# Shaping an antibody Fv against a DUF2249 protein

The target is a DUF2249 domain-containing protein from Verrucomicrobiota. Its site combines a proline-bearing loop with neighbouring helical surfaces.

Target sequence: MIEHGFTIDVRGLEPPQPMVRILEKLASMPKGSVLKAHTDRRPVHLLDILNMRGFTATTEEQPDGSFITTIRC

Starting Fv: VH: QVQLQQSGPELVRPGASVKMSCKASGYTRTSQVIHWVKQRPGQALEWIGMIIIVIEFATLNQKFRGKATLNVDKSSNTAYMQLSSLTSEDSAVYYCARHGDKGHYWGQGTTLTVSS VL: DIQMTQSPASLSASVGETVTITCRASENIRKWLTWYQQKQGKSPQLLVYNAKKLAEGVPSRFSGSGSGTQFSLKINSLQPEDFGGYFCQHRYDLPLTFGGGTKLEVK

Backbone model:
């Protein structure tokens, strides 16, 4: 366990708070860390922002219809 | 208690720029987003954009790219909006609004009049 | 962009009456609709968020309903302080957009 792994659950929050909380969490994390973010829906705007800023991100739909996005700094 | 205090009214000429401020006081939460909204009489309100204070990240409504610029001074907890190349269409009341987990707070508004 | 169509644009009613204001979204916005009240010359104030949840301090005579594309704000037993402006806003996607507003006037 040499990589810092973090999670955040932002389901149920009024938009745009899910994106805001994820971006704030990312900014507070050590470089090389991994964040798993749990959202109610596919976070299209967040993914666009992350892609433009050079982050690696992948999103996986969960059985209950929610989404987990794995973000590497 | 959180309050948003906006800068005073502005009277400017076409072609100029203006910078208005929105100072948050009583702030105790880390997740703070300042939204900016334009209100002209007889028209729907328009969302200009938002800025996330802690990380100084702004995003704009595409309609306002090239018109508005959002910034923040974290040390004074003050958000700024600059409007450039002013025309009469920019005459409006501009609000800042804070969106938190359980509350939305609006500043008192800044009236901008663009007059030749 | 998601358009919000609000109706009616103006509405006259008497104290004690029940009124309903509606907003239609051009796309499915699930529950992410917010209602505001704005008195003449004042800042907007939050009434309802997540389509149906009353903001703190808002009287129970206000209620929100709907999901998807059709939403309503109902005001039971109007009080003198309820006259003024009302508008909806979706928060589903960027840009955030507003309904055109409703002016509620005393008859």
């Amino acid at each position: 366990m040499i990589e810092h792994g973090f999670t955040i659950d932002v389901r149920g929050l009024e938009p745009p708070q899910p994106m805001v909380r994820i971006l704030e969490k990312l900014a507070s994390m050590p470089k090389g860390s991994v964040l798993k973010a749990h959202t109610d829906r596919r976070p299209v705007h967040l993914l666009d922002i992350l892609n433009m800023r050079g982050f690696t991100a992948t999103t996986e739909e969960q059985p209950d219809g929610s989404f987990i996005t794995t973000i590497r700094c | 208690q959180v309050q948003l205090q906006q800068s005073g009214p502005e009277l400017v000429r076409p072609g100029a720029s203006v910078k208005m401020s929105c100072k948050a006081s009583g702030y105790t939460r880390t997740s703070q987003v300042i939204h900016w909204v334009k209100q002209r009489p007889g028209q729907a309100l328009e969302w200009i954009g938002m800025i996330i204070i802690v990380i100084e990240f702004a995003t704009l409504n595409q309609k306002f790219r090239g018109k508005a610029t959002l910034n923040v001074d974290k040390s004074s907890n003050t958000a700024y909006m600059q409007l450039s190349s002013l025309t009469s269409e920019d005459s409006a009341v501009y609000y800042c609004a804070r969106h938190g987990d359980k509350g939305h707070y609006w500043g008192q508004g800044t009236t901008l009049t663009v007059s030749s | 962009d998601i358009q919000m169509t609000q109706s009616p644009a103006s509405l006259s009613a008497s104290v004690g009456e029940t009124v309903t204001i509606t907003c239609r979204a051009s796309e499915n916005i699930r529950k992410w609709l917010t209602w505001y009240q704005q008195k003449q010359g004042k800042s907007p104030q939050l009434l309802v968020y997540n389509a149906k949840k009353l903001a703190e301090g808002v009287p129970s005579r206000f209620s929100g309903s709907g999901s998807g594309t059709q939403f309503s704000l109902k005001i039971n037993s109007l009080q003198p302080e309820d006259f003024g402006g009302y508008f909806c806003q979706h928060r589903y996607d960027l840009p955030l957009t507003f309904g055109g507003g409703t002016k509620l006037e005393v008859k």

Binder residues are marked HC (heavy chain) or LC (light chain), and unmarked residues belong to the target. Numbering is sequential along each chain. The site runs from the loop residues E14, P15 and P16 into a helical stretch carrying Q17, V20, L23 and E24, with R41, H45, I49 and R53 alongside.

All structures and binding changes here are computed, and none is confirmed by measurement. Each variant is built on the template, the best design so far, and compared with it.

## Variant 1

Suppose we introduce HC I55V + LC R30K. What happens to binding?

Result: Predicted binding stays put, and so does the template. The shorter HC V55 still rests against L23 and adds a backbone hydrogen bond to R53. LC K30 gives up a marginal contact with R41, and HC S31 loses its hydrogen bond to E24, so gains and losses may cancel.

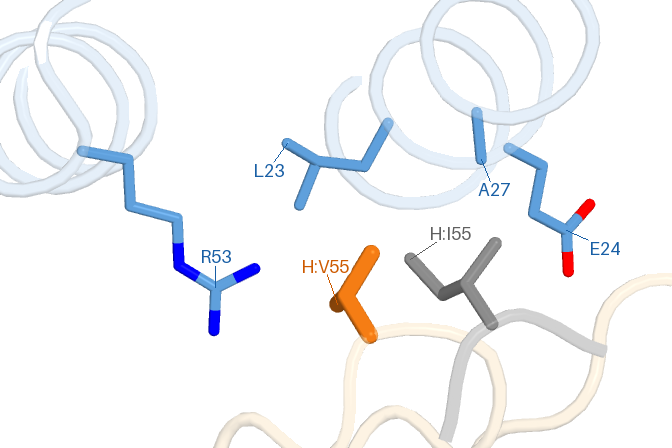
HC I55V beside L23, E24, A27 and R53, with the old side chain gray, the new one orange and target residues blue. In every panel, a dashed line is a polar contact in that particular model; the text follows the consensus of the predictions, so the two can differ.

## Variant 2

Does HC V33L + HC I55Y make the association less stable?

Result: Yes, it is predicted to be far less stable, and both swaps are dropped. In the template, HC V33 meets V20 and HC I55 meets L23. Larger side chains may crowd this helix, but the variant has no reliable pose to confirm that.

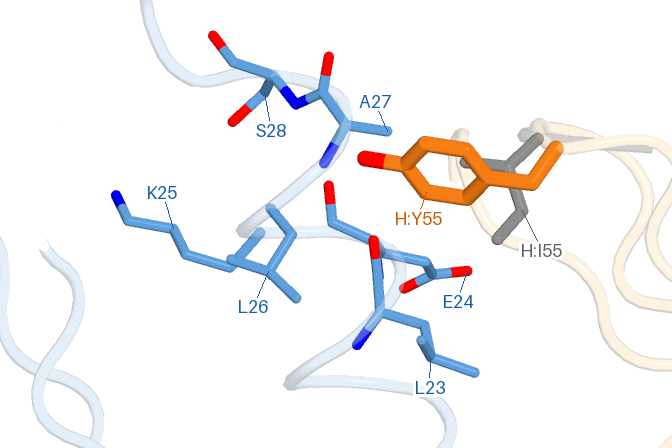
HC I55Y laid onto the template's pose, near L23, E24 and A27.

## Variant 3

Is HC D101P + LC D93S affinity-enhancing, affinity-reducing or affinity-neutral?

Result: Affinity-neutral in the prediction, so the template stands. The HC D101 salt bridge to R21 and the LC D93 hydrogen bond to H45 both vanish. Neither seems essential, perhaps because water satisfies these polar groups about as well.

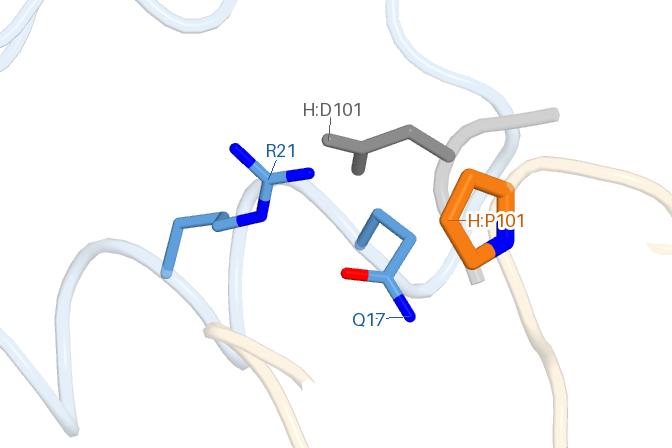
HC D101P with Q17 and R21.

## Variant 4

Does LC R30Y + LC W32K improve complementarity at the interface?

Result: No, predicted binding worsens, and the pair is discarded. LC W32 lies across L13, E14 and P15, whereas lysine offers a hydrogen bond to the G12 backbone. LC Y30 finds no steady partner. LC D93 gains a salt bridge to R41, but HC H99 stops packing against E14 and HC D101 releases R21. Losing the broad aromatic face is a plausible cause.

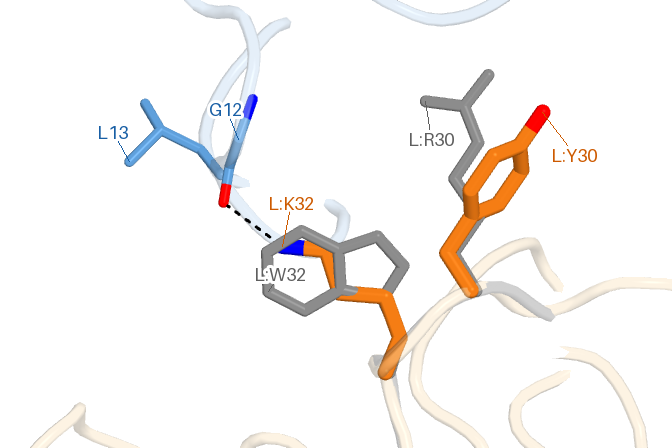
LC W32K + LC R30Y near G12 and L13, with the old binder laid onto the new pose.

## Variant 5

What happens to binding with HC I52A + HC H104R?

Result: Computed binding holds level, and the template is retained. HC A52 still reaches V20, HC R104 turns a hydrogen bond with E14 into a salt bridge, and HC I55 gains contact with E24. Either bulk at HC position 52 is dispensable or these gains offset its loss.

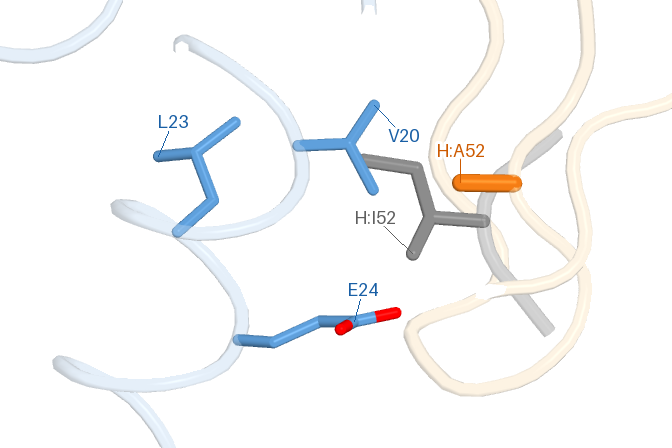
HC I52A with V20, L23 and E24.

## Variant 6

Does HC I52F + HC V54S destabilise the association?

Result: Yes, the modelled association becomes less stable, so neither swap is kept. HC F52 touches L23 as well as V20, and HC S54 hydrogen-bonds to E24, which valine only grazes. Elsewhere, HC H99 loses its packing against E14. The local gains do not explain the decline, though the ring may nudge the binder out of place.

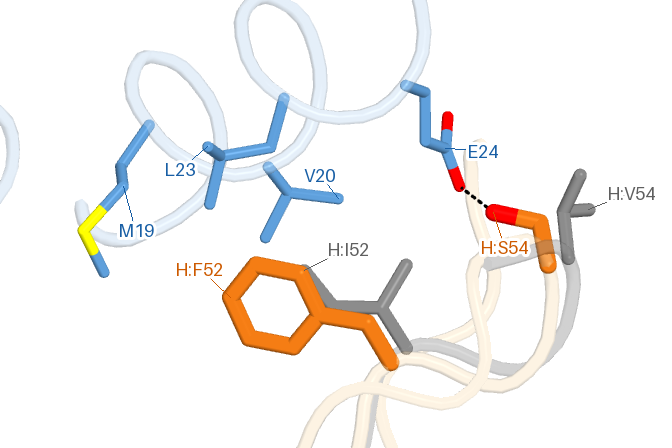
HC I52F + HC V54S with M19, V20, L23 and E24.

## Variant 7

How would you categorise HC V33P + LC R91H: affinity-enhancing, affinity-reducing or affinity-neutral?

Result: Affinity-enhancing by prediction, and this becomes the template. HC P33 keeps the V20 contact. LC H91 trades a salt bridge to E14 and a bond to the P15 backbone for a hydrogen bond to E14 and packing against both residues.

HC S31 and HC Q32 gain hydrogen bonds to Q17, although binder contacts with L13, P16 and R21 are lost. Proline may set its loop's shape while histidine fits the target loop, but their effects cannot be separated.

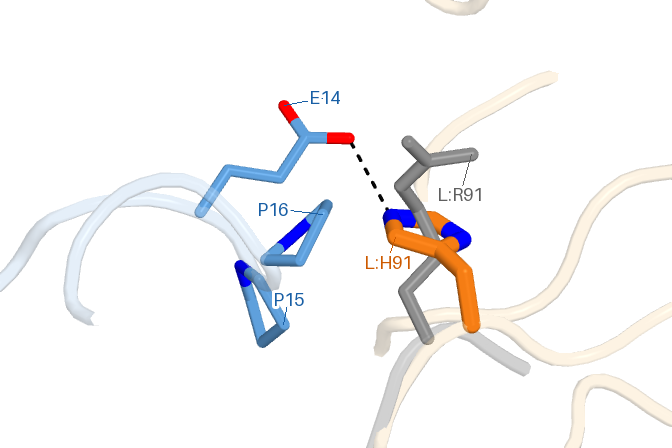
LC R91H with E14, P15 and P16.

## Variant 8

Does HC Q32R + HC F57V improve the fit to the target?

Result: Yes, predicted binding improves, and both swaps join the template. HC R32 lies against Q17 instead of hydrogen-bonding to it. HC V57 keeps I49 but gives up the ring's contacts with L23 and R53. HC M50 regains P16, and HC E56 forms a backbone hydrogen bond to R53, suggesting that less bulk lets this loop settle.

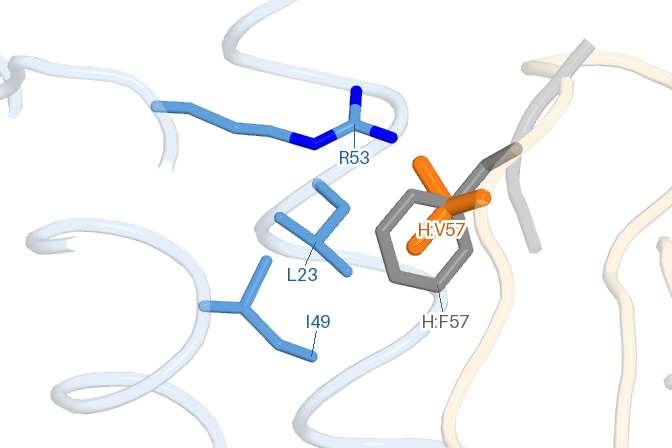
HC F57V with L23, I49 and R53.

## Variant 9

Suppose we introduce HC R32S + HC I52D + LC Y92D + LC L94R. How does binding respond?

Result: Predicted binding decreases sharply, and the template is unchanged. The original side chains contact Q17, V20, R41 and H45 respectively, while the variant cannot be placed with confidence. Putting charges where hydrophobic groups pack is probably costly, but no single swap can be blamed.

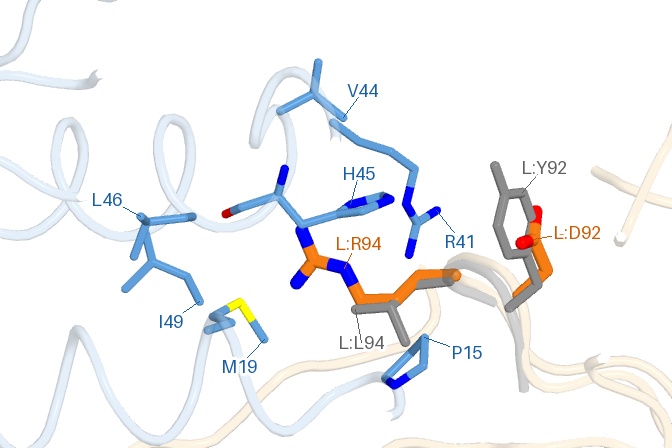
LC L94R + LC Y92D laid onto the template's pose, near P15, M19, R41 and H45.

## Variant 10

Does HC T30R + HC P33L make the complex less stable?

Result: Yes, computed stability falls, and the pair is set aside. HC R30 makes no lasting contact where threonine skims Q17 and R21. HC L33 keeps V20 but loses P16, and HC S31 and HC R32 both let go of Q17. Leucine may be too large here, consistent with variant 2.

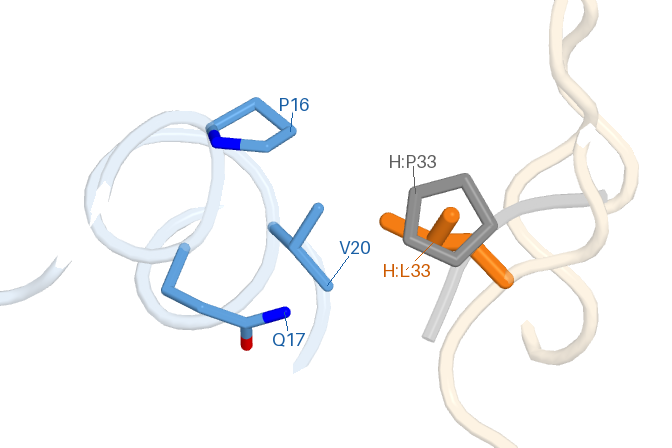
HC P33L with P16, Q17 and V20.

## Variant 11

Is HC S31K + LC W32S enhancing, reducing or neutral for affinity?

Result: Strongly affinity-reducing in the prediction, so neither swap carries forward. In the template, HC S31 hydrogen-bonds to Q17 and E24, and LC W32 covers E14 and P15. No dependable pose emerges for the variant. As in variant 4, losing tryptophan is a suspect, though HC K31 may contribute.

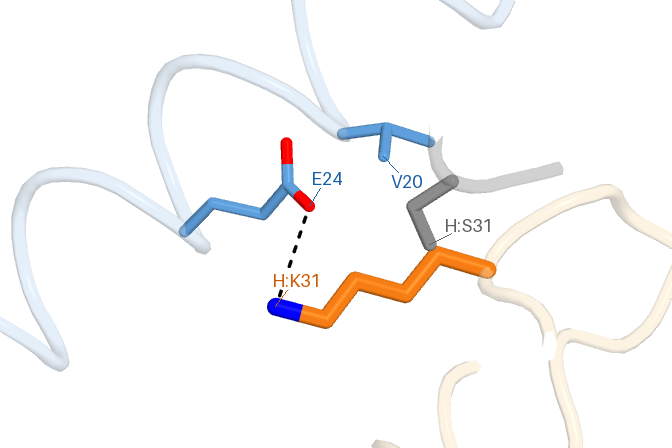
HC S31K with V20 and E24.

## Variant 12

Does HC T30S + LC Y92H make the surfaces more complementary?

Result: No, modelled binding is essentially unchanged, and the template stays. LC H92 preserves the backbone hydrogen bond to R41 and replaces tyrosine's packing with another hydrogen bond, apparently an even trade. HC S30 has no steady contact, and HC S31 loses its backbone bond to Q17.

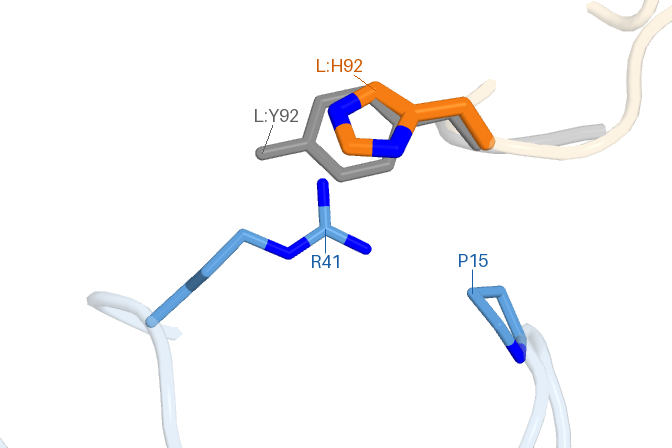
LC Y92H with P15 and R41.

## Variant 13

What happens to binding after HC P33G + HC V57Y?

Result: Predicted binding decreases greatly, and the swaps are rejected. HC G33 only brushes V20, where proline sits against both P16 and V20. HC Y57 still meets I49, but the pose shifts, bringing HC R32 near the like-charged R21 and moving the R53 backbone bond from HC E56 to HC I55. Glycine's flexibility and tyrosine's bulk could both disturb the fit.

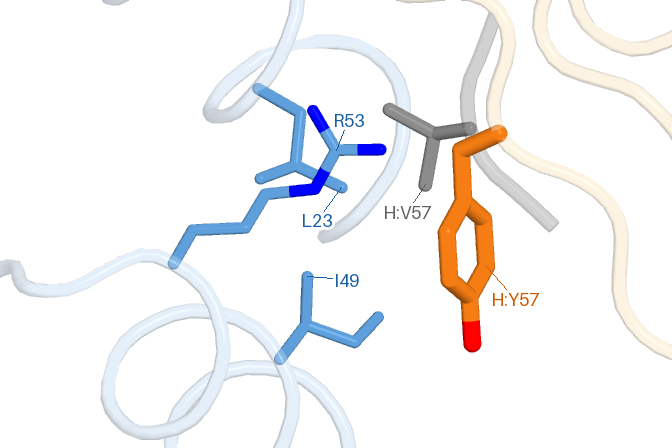
HC V57Y with L23, I49 and R53.

## Variant 14

Does HC I55V + HC G100E + LC L94F + LC L96F weaken the association?

Result: No, it is predicted to become more stable, and all four swaps enter the template. LC F94 extends leucine's H45 contact to P16 and M19, while LC F96 newly reaches P16. HC V55 keeps L23 and E24 and adds a backbone bond to R53. HC E100, like glycine, has no steady partner. H45 gains HC T59 and loses LC D93.

Aromatic rings pack well against proline, and HC I55V is part of a neutral pair in variant 1. The phenylalanines are therefore the likeliest contributors, although neither is tested alone.

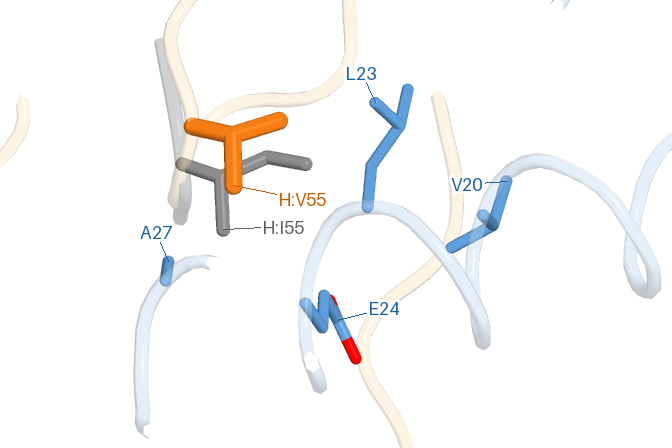
HC I55V with V20, L23, E24 and A27.

## Variant 15

Would you call HC S31V + HC P33V affinity-enhancing, affinity-reducing or affinity-neutral?

Result: Affinity-neutral as computed, leaving the template in place. HC V33 contacts V20 as proline does. HC V31 cannot keep serine's hydrogen bond to E24, but HC R32 leaves Q17 to pack against V20 and R21 and form a salt bridge with E24, which may compensate.

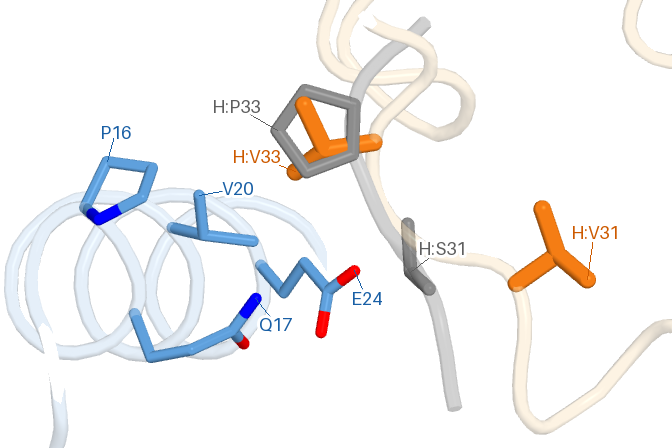
HC P33V + HC S31V with P16, Q17, V20 and E24.

## What this target wants

The best design is variant 14, which also carries the swaps from variants 7 and 8. It is predicted to bind far better than the starting Fv.

Final Fv: VH: QVQLQQSGPELVRPGASVKMSCKASGYTRTSRPIHWVKQRPGQALEWIGMIIIVVEVATLNQKFRGKATLNVDKSSNTAYMQLSSLTSEDSAVYYCARHEDKGHYWGQGTTLTVSS VL: DIQMTQSPASLSASVGETVTITCRASENIRKWLTWYQQKQGKSPQLLVYNAKKLAEGVPSRFSGSGSGTQFSLKINSLQPEDFGGYFCQHHYDFPFTFGGGTKLEVK

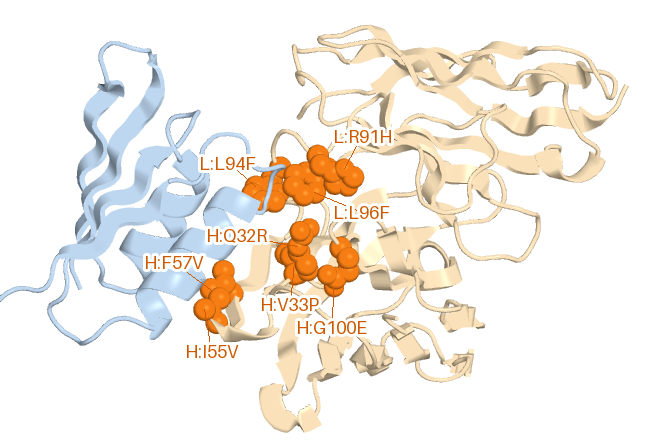
The final complex, with the target pale blue, the binder pale orange and side chains that differ from the start as orange spheres.

The predictions favor aromatic cover for the target's proline loop: LC W32 over L13, E14 and P15, and LC F94 and LC F96 around P16, supported by HC M50. Against R41, LC position 92 appears to accept tyrosine or histidine.

Along the helices, they favor compact nonpolar side chains. That means proline or valine at HC position 33 and isoleucine or perhaps alanine at HC position 52, both facing V20. Valine or isoleucine suits HC position 55, and valine suits HC position 57, covering L23 and I49 while the nearby backbone hydrogen-bonds to R53.

Because swaps always come in groups, these preferences are inferences. The predictions argue against replacing LC W32, placing leucine or glycine at HC position 33, putting aromatic rings at HC positions 52, 55 or 57, and adding charge at HC position 52 or LC position 94. Overall, they favor a close fit of shape over any single salt bridge.